# Fitting an antibody to a DUF3168 protein

The starting design is an antibody Fv that sits across a helix and the adjoining loop of a DUF3168 domain-containing protein from Bacillaceae. Nothing here was measured: structures and outcomes alike are computed predictions.

Target: MKLPINVVYDLLMNASEITSMINPDMIFKLYVPEEYHQIEHLPIVRINEISDYQEGFASDMPFSFVCSVQVDVWASTSKTLEQIQTVMDKLMAQNEWAQYSGGIDSDPDFNNTPRMYRRYRTTQQIDFN

Starting design: VH: EVQLVQSGAEVKKPGASVKVSCKASGYTLGKEILYWVRQAPGQGLEWIGEIRLGVNRKNFNEKFKSRATLTVDTSTSTAYLELSSLRSEDTAVYYCARFYDSGYWGQGTLVTVSS VL: DIQMTQSPSSLSASVGDRVTITCKASQNIDLNVAWFQQKPGKAPKGLIRSADILESGVPSRFSGSGSGTDFTLTISSLQPEDFATYYCQQFYSIPSTFGQGTKVEIK

In silico complex, binder last:
Amino acid sequence: MKLPINVVYDLLMNASEITSMINPDMIFKLYVPEEYHQIEHLPIVRINEISDYQEGFASDMPFSFVCSVQVDVWASTSKTLEQIQTVMDKLMAQNEWAQYSGGIDSDPDFNNTPRMYRRYRTTQQIDFN
Amino acid sequence: EVQLVQSGAEVKKPGASVKVSCKASGYTLGKEILYWVRQAPGQGLEWIGEIRLGVNRKNFNEKFKSRATLTVDTSTSTAYLELSSLRSEDTAVYYCARFYDSGYWGQGTLVTVSS
Amino acid sequence: DIQMTQSPSSLSASVGDRVTITCKASQNIDLNVAWFQQKPGKAPKGLIRSADILESGVPSRFSGSGSGTDFTLTISSLQPEDFATYYCQQFYSIPSTFGQGTKVEIK
Repeated sequence: MKLPINVVYDLLMNASEITSMINPDMIFKLYVPEEYHQIEHLPIVRINEISDYQEGFASDMPFSFVCSVQVDVWASTSKTLEQIQTVMDKLMAQNEWAQYSGGIDSDPDFNNTPRMYRRYRTTQQIDFN
Repeated sequence: EVQLVQSGAEVKKPGASVKVSCKASGYTLGKEILYWVRQAPGQGLEWIGEIRLGVNRKNFNEKFKSRATLTVDTSTSTAYLELSSLRSEDTAVYYCARFYDSGYWGQGTLVTVSS
Repeated sequence: DIQMTQSPSSLSASVGDRVTITCKASQNIDLNVAWFQQKPGKAPKGLIRSADILESGVPSRFSGSGSGTDFTLTISSLQPEDFATYYCQQFYSIPSTFGQGTKVEIK
């Protein structure tokens, strides 16, 4: 069973509509290495797991989880972030990851670069063996 | 300088195979997407397929799927397109490209298929 | 497969003219189009990605617009080096497909 961050990573990396906007070399899990904190590498994506929790049950045993993943995107302008948001939200929804939170701010630790975050969640079933 | 350098022109007979190389120089391959396009004389561009290095995934135009093989040798930073069962209509210039950055198309490899 | 239809197929223009090329997708492809320039005997060169993002090193006289099914490449003031064939390409679904091309010729 793949971790939620690996599921989302594979969705982004396999989507032509994403990789036409974002260099695949700039899609990271967990953190962005310091050597890539440069404006010529924008847009940059980071994928983090937020939480999961059990939701379904069968005979007092849970059989589903809610999984949440946050995707951060840094770009040179907020317009570029809005374009990426449109494509990314659609991709994630088509793959049963519902967008439930998001925002745009600037990152003072990265030259006040515009940053977008999107939070997606899905329900995964537990396979009993 | 970052560039993609392709192998030289090939002349083949119908039914043969061709293997076109595409060497990346000036950078390390990484997680990029390399794709192949061909252009028959006087015609437009036709996408053959791609390899997504970051997820080790290959995708093909169905037209070529049974005859095309895409490989990468990471030790030499070289991608390969092999096209088998050649026909005269396969005569074209074959390009490799990386998706990102406008200057990263190979120079093209003319493959001529004649009897 | 998604069909990309360019218009016009060719046009004649003078240096300094504003040139507009359109590309229509057979279905909604969001912003997933790129534009390329090709000169005779040369490999294509990328101009625009994601409908309106100018590639590095491409002159600012080039611009892209559109979303959904209708996309436009504009050259605001045509220069001698801009006489070439232009293609759009969609990256929404496999197989990726190109428009038939638009040849821009000197008048």

Numbering is sequential along each chain. VH covers the target from Y9 to I27, while VL meets the helix around S20 and forms a salt bridge from its D30 to target K90. Each step is compared with the reference, the best design so far.

## The D25 loop and the S20 patch

Step 1 combines VH K31V and VL S50H. K31 rests on target M13, P24 and D25 and hydrogen-bonds to the I27 backbone; S50 bonds to the S20 backbone. What happens to predicted binding?

Result: It gets much weaker, with no reliable pose. Valine cannot replace lysine's hydrogen bond and histidine may crowd the helix, so either could be responsible.

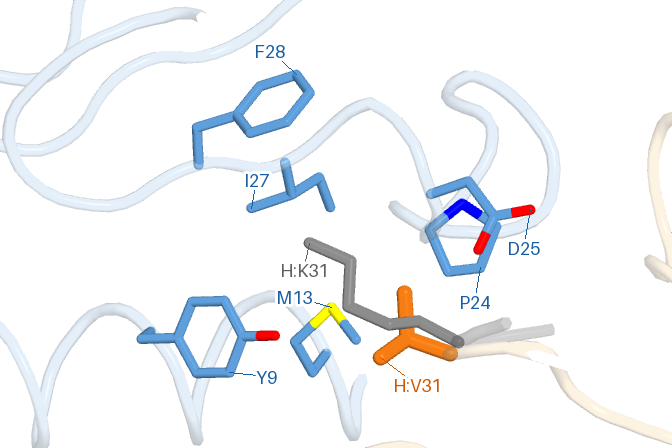
VH K31V overlaid on the reference pose near target M13, D25 and I27, with old side chain gray, new orange and target blue. Throughout, dashed lines are the polar contacts of just the one model drawn; a bond that most other predictions lack is treated as absent in the text.

Step 2 pairs VH F99H with VL N32L. F99 lies against target S20; N32 touches E17 and hydrogen-bonds to S20. Do they disrupt the modelled association?

Result: No, they promote it, and this becomes the reference. H99 bonds to T19 and the S20 backbone, while L32 keeps only the E17 contact. Nearby, VL R49 and S50 gain bonds to S20, and VH R52 loses one to T19. Histidine plausibly suits this hydroxyl-rich patch, though credit cannot be divided.

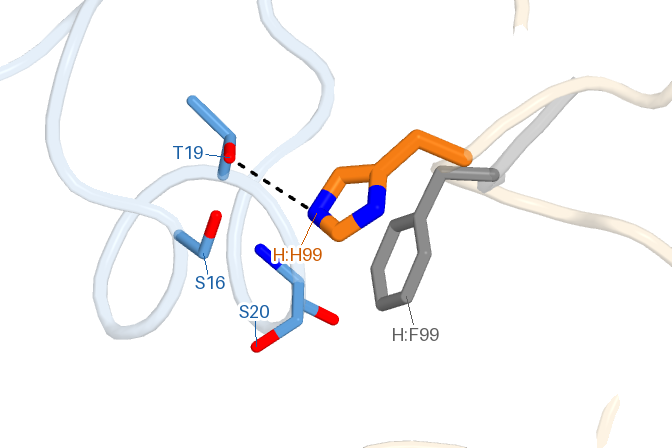
VH F99H beside target S16, T19 and S20.

Step 3 makes VH R57K and VL F91Y, whose old side chains now just graze target N14 and S16, respectively. Do they help, hurt or leave the prediction unchanged?

Result: They help, and both are kept. K57 remains peripheral, while Y91 packs against S16 and S20 and hydrogen-bonds to S20. The added hydroxyl may contribute, but is not tested alone.

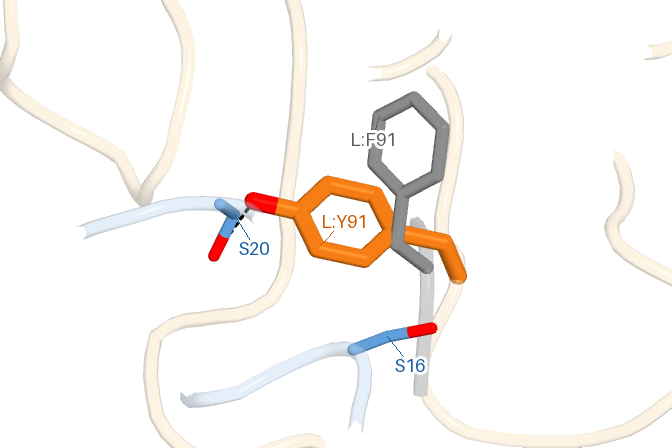
VL F91Y beside target S16 and S20.

## CDR-H2 and its neighbours

Step 4 tries VH R52M and VL S50R. R52 touches target N14 and hydrogen-bonds to S16 and the M13 backbone; S50 bonds to S20. Is this a predicted improvement?

Result: No, a large step backward, without a dependable pose. Methionine lacks arginine's hydrogen-bond donors, and arginine may be too large for serine's place.

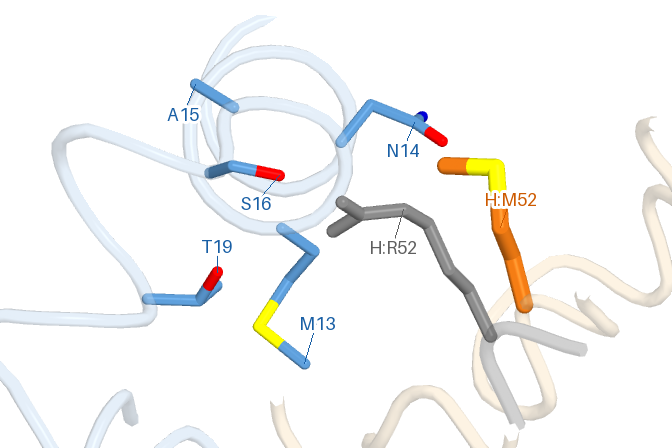
VH R52M overlaid on the reference pose near target M13, N14 and S16.

Step 5 is VH K31R alone. The lysine contacts target P24, D25 and I27. Is the variant a stronger or weaker binder in the model?

Result: Neither, so lysine stays. Arginine keeps the I27 bond and adds bonds to Y9 and the D25 backbone, but loses P24. Either long, basic side chain seems to serve.

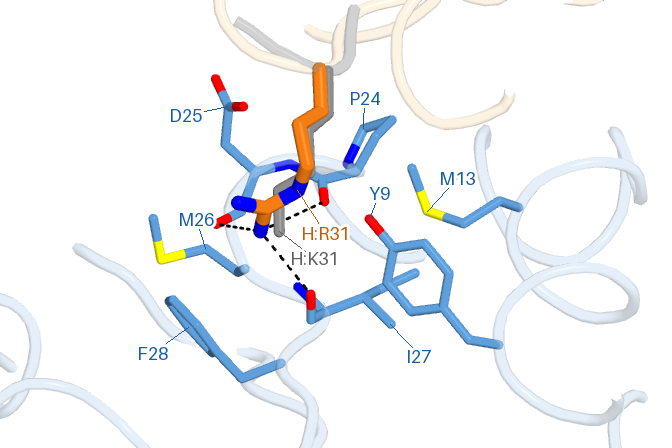
VH K31R among target Y9, P24, D25 and I27.

Step 6, VH G54N, replaces a glycine that brushes target Y9 and M13. What happens to expected binding?

Result: It weakens sharply, and the pose becomes uncertain. Such slight contacts don't explain this; the loop may need glycine's small size or backbone freedom.

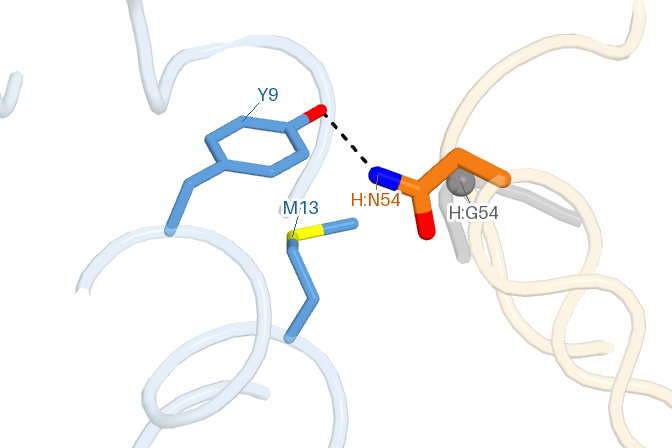
VH G54N near target Y9 and M13.

Step 7 combines VH I33V and VL L32D, at residues resting on target T19 and E17, respectively. Is the predicted association disrupted?

Result: Yes, severely, leaving no trustworthy pose. Aspartate may repel the likewise negative E17, and the shorter valine may loosen packing on T19.

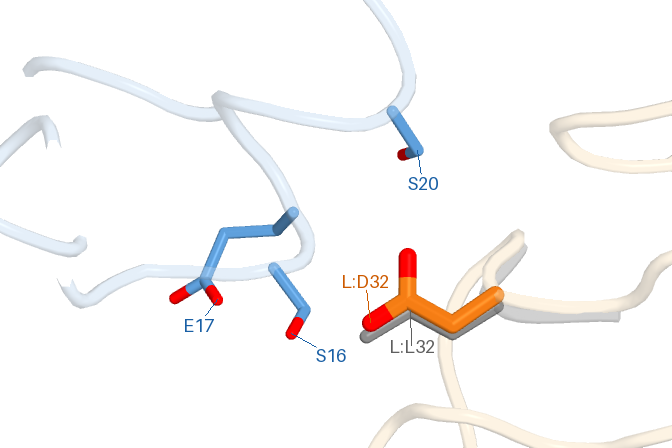
VL L32D overlaid on the reference pose near target S16, E17 and S20.

Step 8 makes VH E32R and VH V55N. E32 grazes target D25, while V55 packs against Y9, D10 and M13. How does the pair rate in the prediction?

Result: Neutral, and neither is kept. R32 gains a salt bridge to D25, a bond to N23 and contact with P24. N55 trades valine's packing for a bond to N14, and VH I33 and H99 lose T19. Gains and losses appear to cancel.

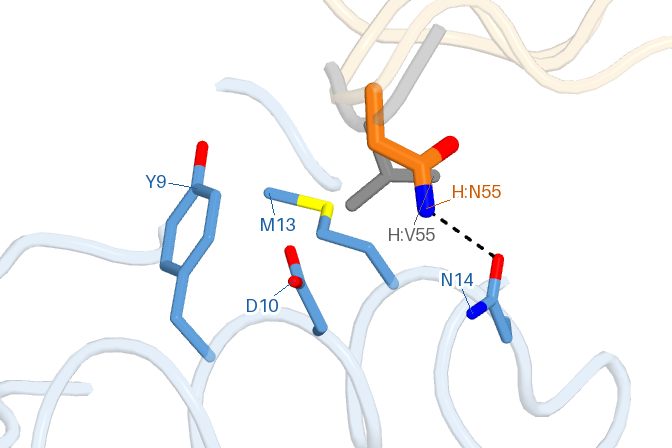
VH V55N near target Y9, D10, M13 and N14.

## Around target S16

Step 9 pairs VH R52N with VL Y91W. R52 bonds to target M13 and S16; Y91 contacts S16 and bonds to S20. Does the computed binding improve?

Result: No, it falls far behind, with no settled pose. Asparagine is polar but probably too short, and tryptophan may be too bulky.

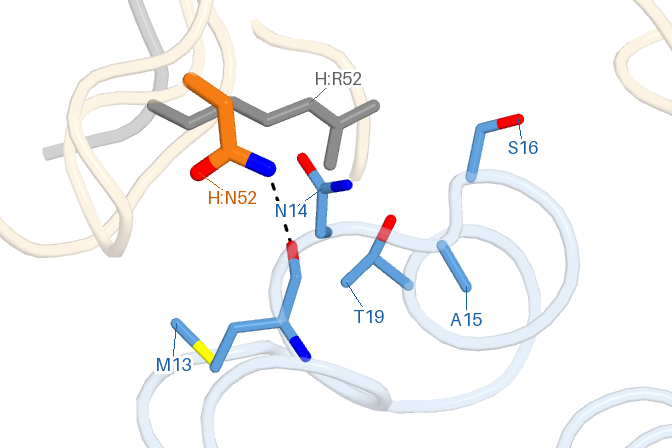
VH R52N near target M13, N14 and S16.

Step 10 tries VH G30N, where glycine skims target D25, and VL Y91H, replacing the tyrosine against S16 and S20. Is predicted binding stronger or weaker?

Result: About on par, so the reference stands. N30 only skims D25, and H91 retains just a faint S16 contact. Tyrosine's bond to S20 therefore seems dispensable.

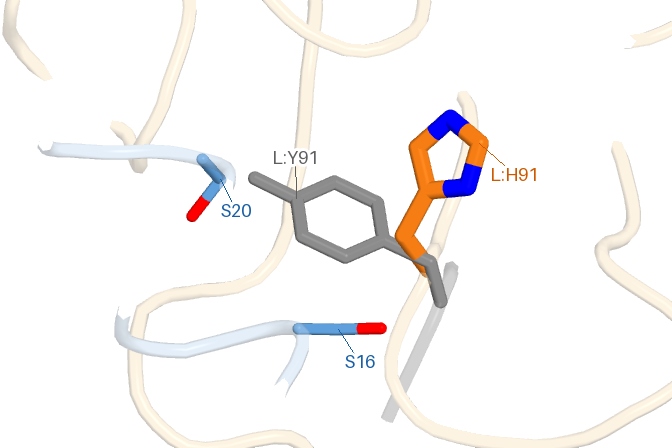
VL Y91H beside target S16 and S20.

Step 11 combines VH R52P and VH V55T, at residues that together cover target Y9, D10, M13, N14 and S16. What happens to modelled binding?

Result: It drops steeply, and no convincing pose emerges. Proline removes arginine's donors and may distort the loop; threonine's share is unknown.

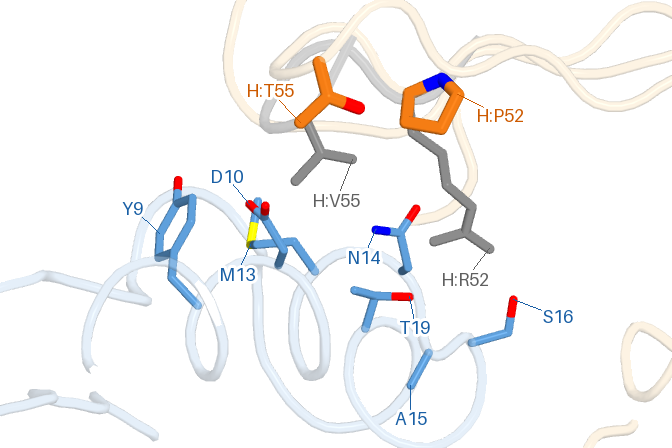
VH V55T and R52P overlaid on the reference pose near target Y9, D10, M13 and S16.

Step 12 is VH R52I alone, replacing the arginine bonded to target M13 and S16. Does it disrupt the predicted association?

Result: Yes, heavily, with no reliable pose. Changing R52 is thus enough by itself, probably because its reach and hydrogen bonds anchor CDR-H2 to the helix.

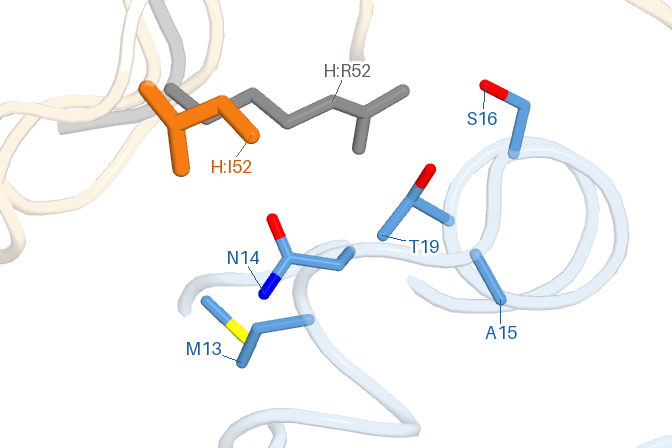
VH R52I overlaid on the reference pose near target M13, N14 and S16.

Step 13 pairs VH R52M with VL Y91F, changing the residues bonded to target M13 and S16, and to S20, respectively. Is this expected to help, hurt or be neutral?

Result: It hurts greatly, and the pose is unresolved. Earlier designs docked with phenylalanine at VL 91, so losing R52 is the likelier cause.

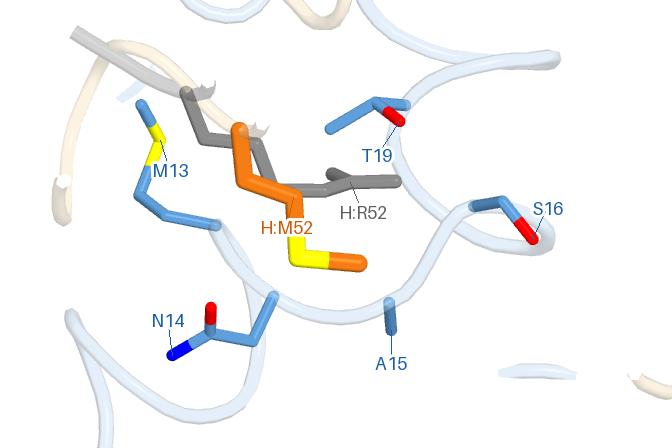
VH R52M near target M13, N14 and S16.

## CDR-H1 beside D25

Step 14, VH E32D, shortens an acidic side chain that barely reaches target D25. Is it a predicted improvement?

Result: Yes, and it becomes the reference. D32 is just as marginal a contact, so the interface offers no clear explanation.

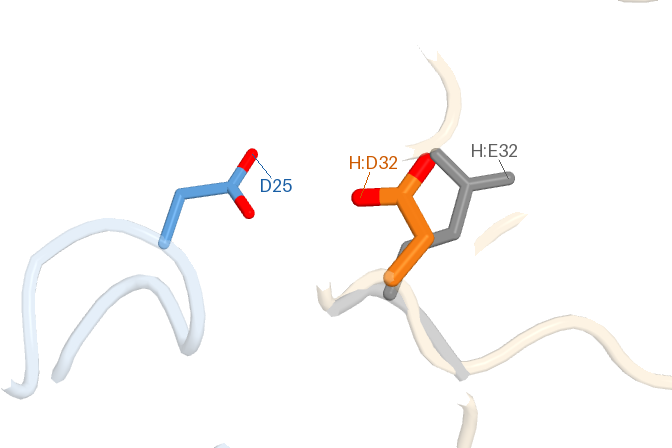
VH E32D near target D25.

Step 15 combines VH G30R and VL I94Y. G30 grazes target D25, and I94 has no consistent target contact. Stronger or weaker in the model?

Result: Stronger, and both are kept. R30 forms a salt bridge with D25, bonds to its backbone, and both packs against and bonds to Y36. Y94 still has no lasting contact. Arginine's charge and reach are the likelier explanation, though the pair is not separated.

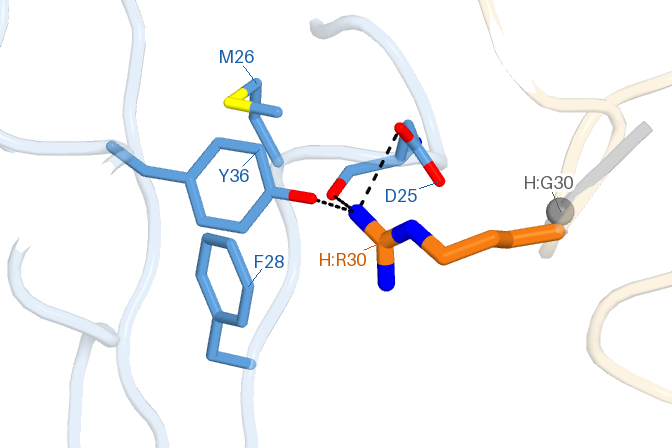
VH G30R near target D25, F28 and Y36.

## The whole interface

The best design overall carries VH G30R, E32D, R57K and F99H with VL N32L, F91Y and I94Y. It is predicted to bind far better than the start, with moderate confidence in the interface.

Final design: VH: EVQLVQSGAEVKKPGASVKVSCKASGYTLRKDILYWVRQAPGQGLEWIGEIRLGVNKKNFNEKFKSRATLTVDTSTSTAYLELSSLRSEDTAVYYCARHYDSGYWGQGTLVTVSS VL: DIQMTQSPSSLSASVGDRVTITCKASQNIDLLVAWFQQKPGKAPKGLIRSADILESGVPSRFSGSGSGTDFTLTISSLQPEDFATYYCQQYYSYPSTFGQGTKVEIK

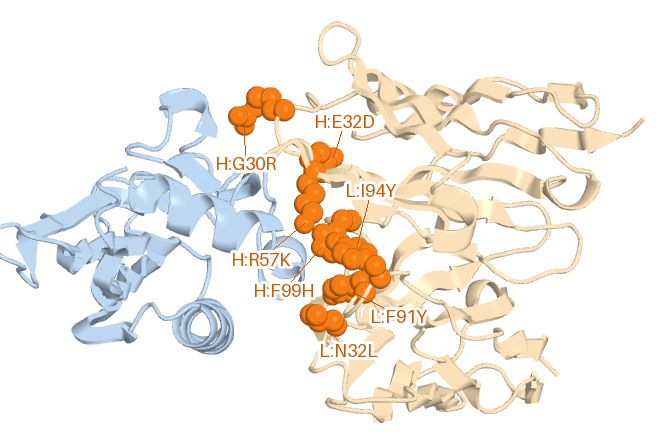
The final complex, with target pale blue, binder pale orange and changed side chains as orange spheres.

The predictions favor arginine at VH 52, bonding to target M13 and S16, and glycine at VH 54. For the D25 loop, they favor long, basic side chains at VH 30 and 31, with aspartate over glutamate at VH 32. The T19 and S20 patch suits hydrogen-bonding partners such as VH H99 and VL S50 and Y91, flanked by packing from VH I33 and Y100 and VL L32. VL D30 supplies the acid for target K90.

Above all, the predictions argue against replacing VH R52 or putting asparagine at VH 54. Bulk at VL 50, an acid facing target E17 and shorter side chains at VH 31 or 33 also look risky, though each appears only in paired substitutions.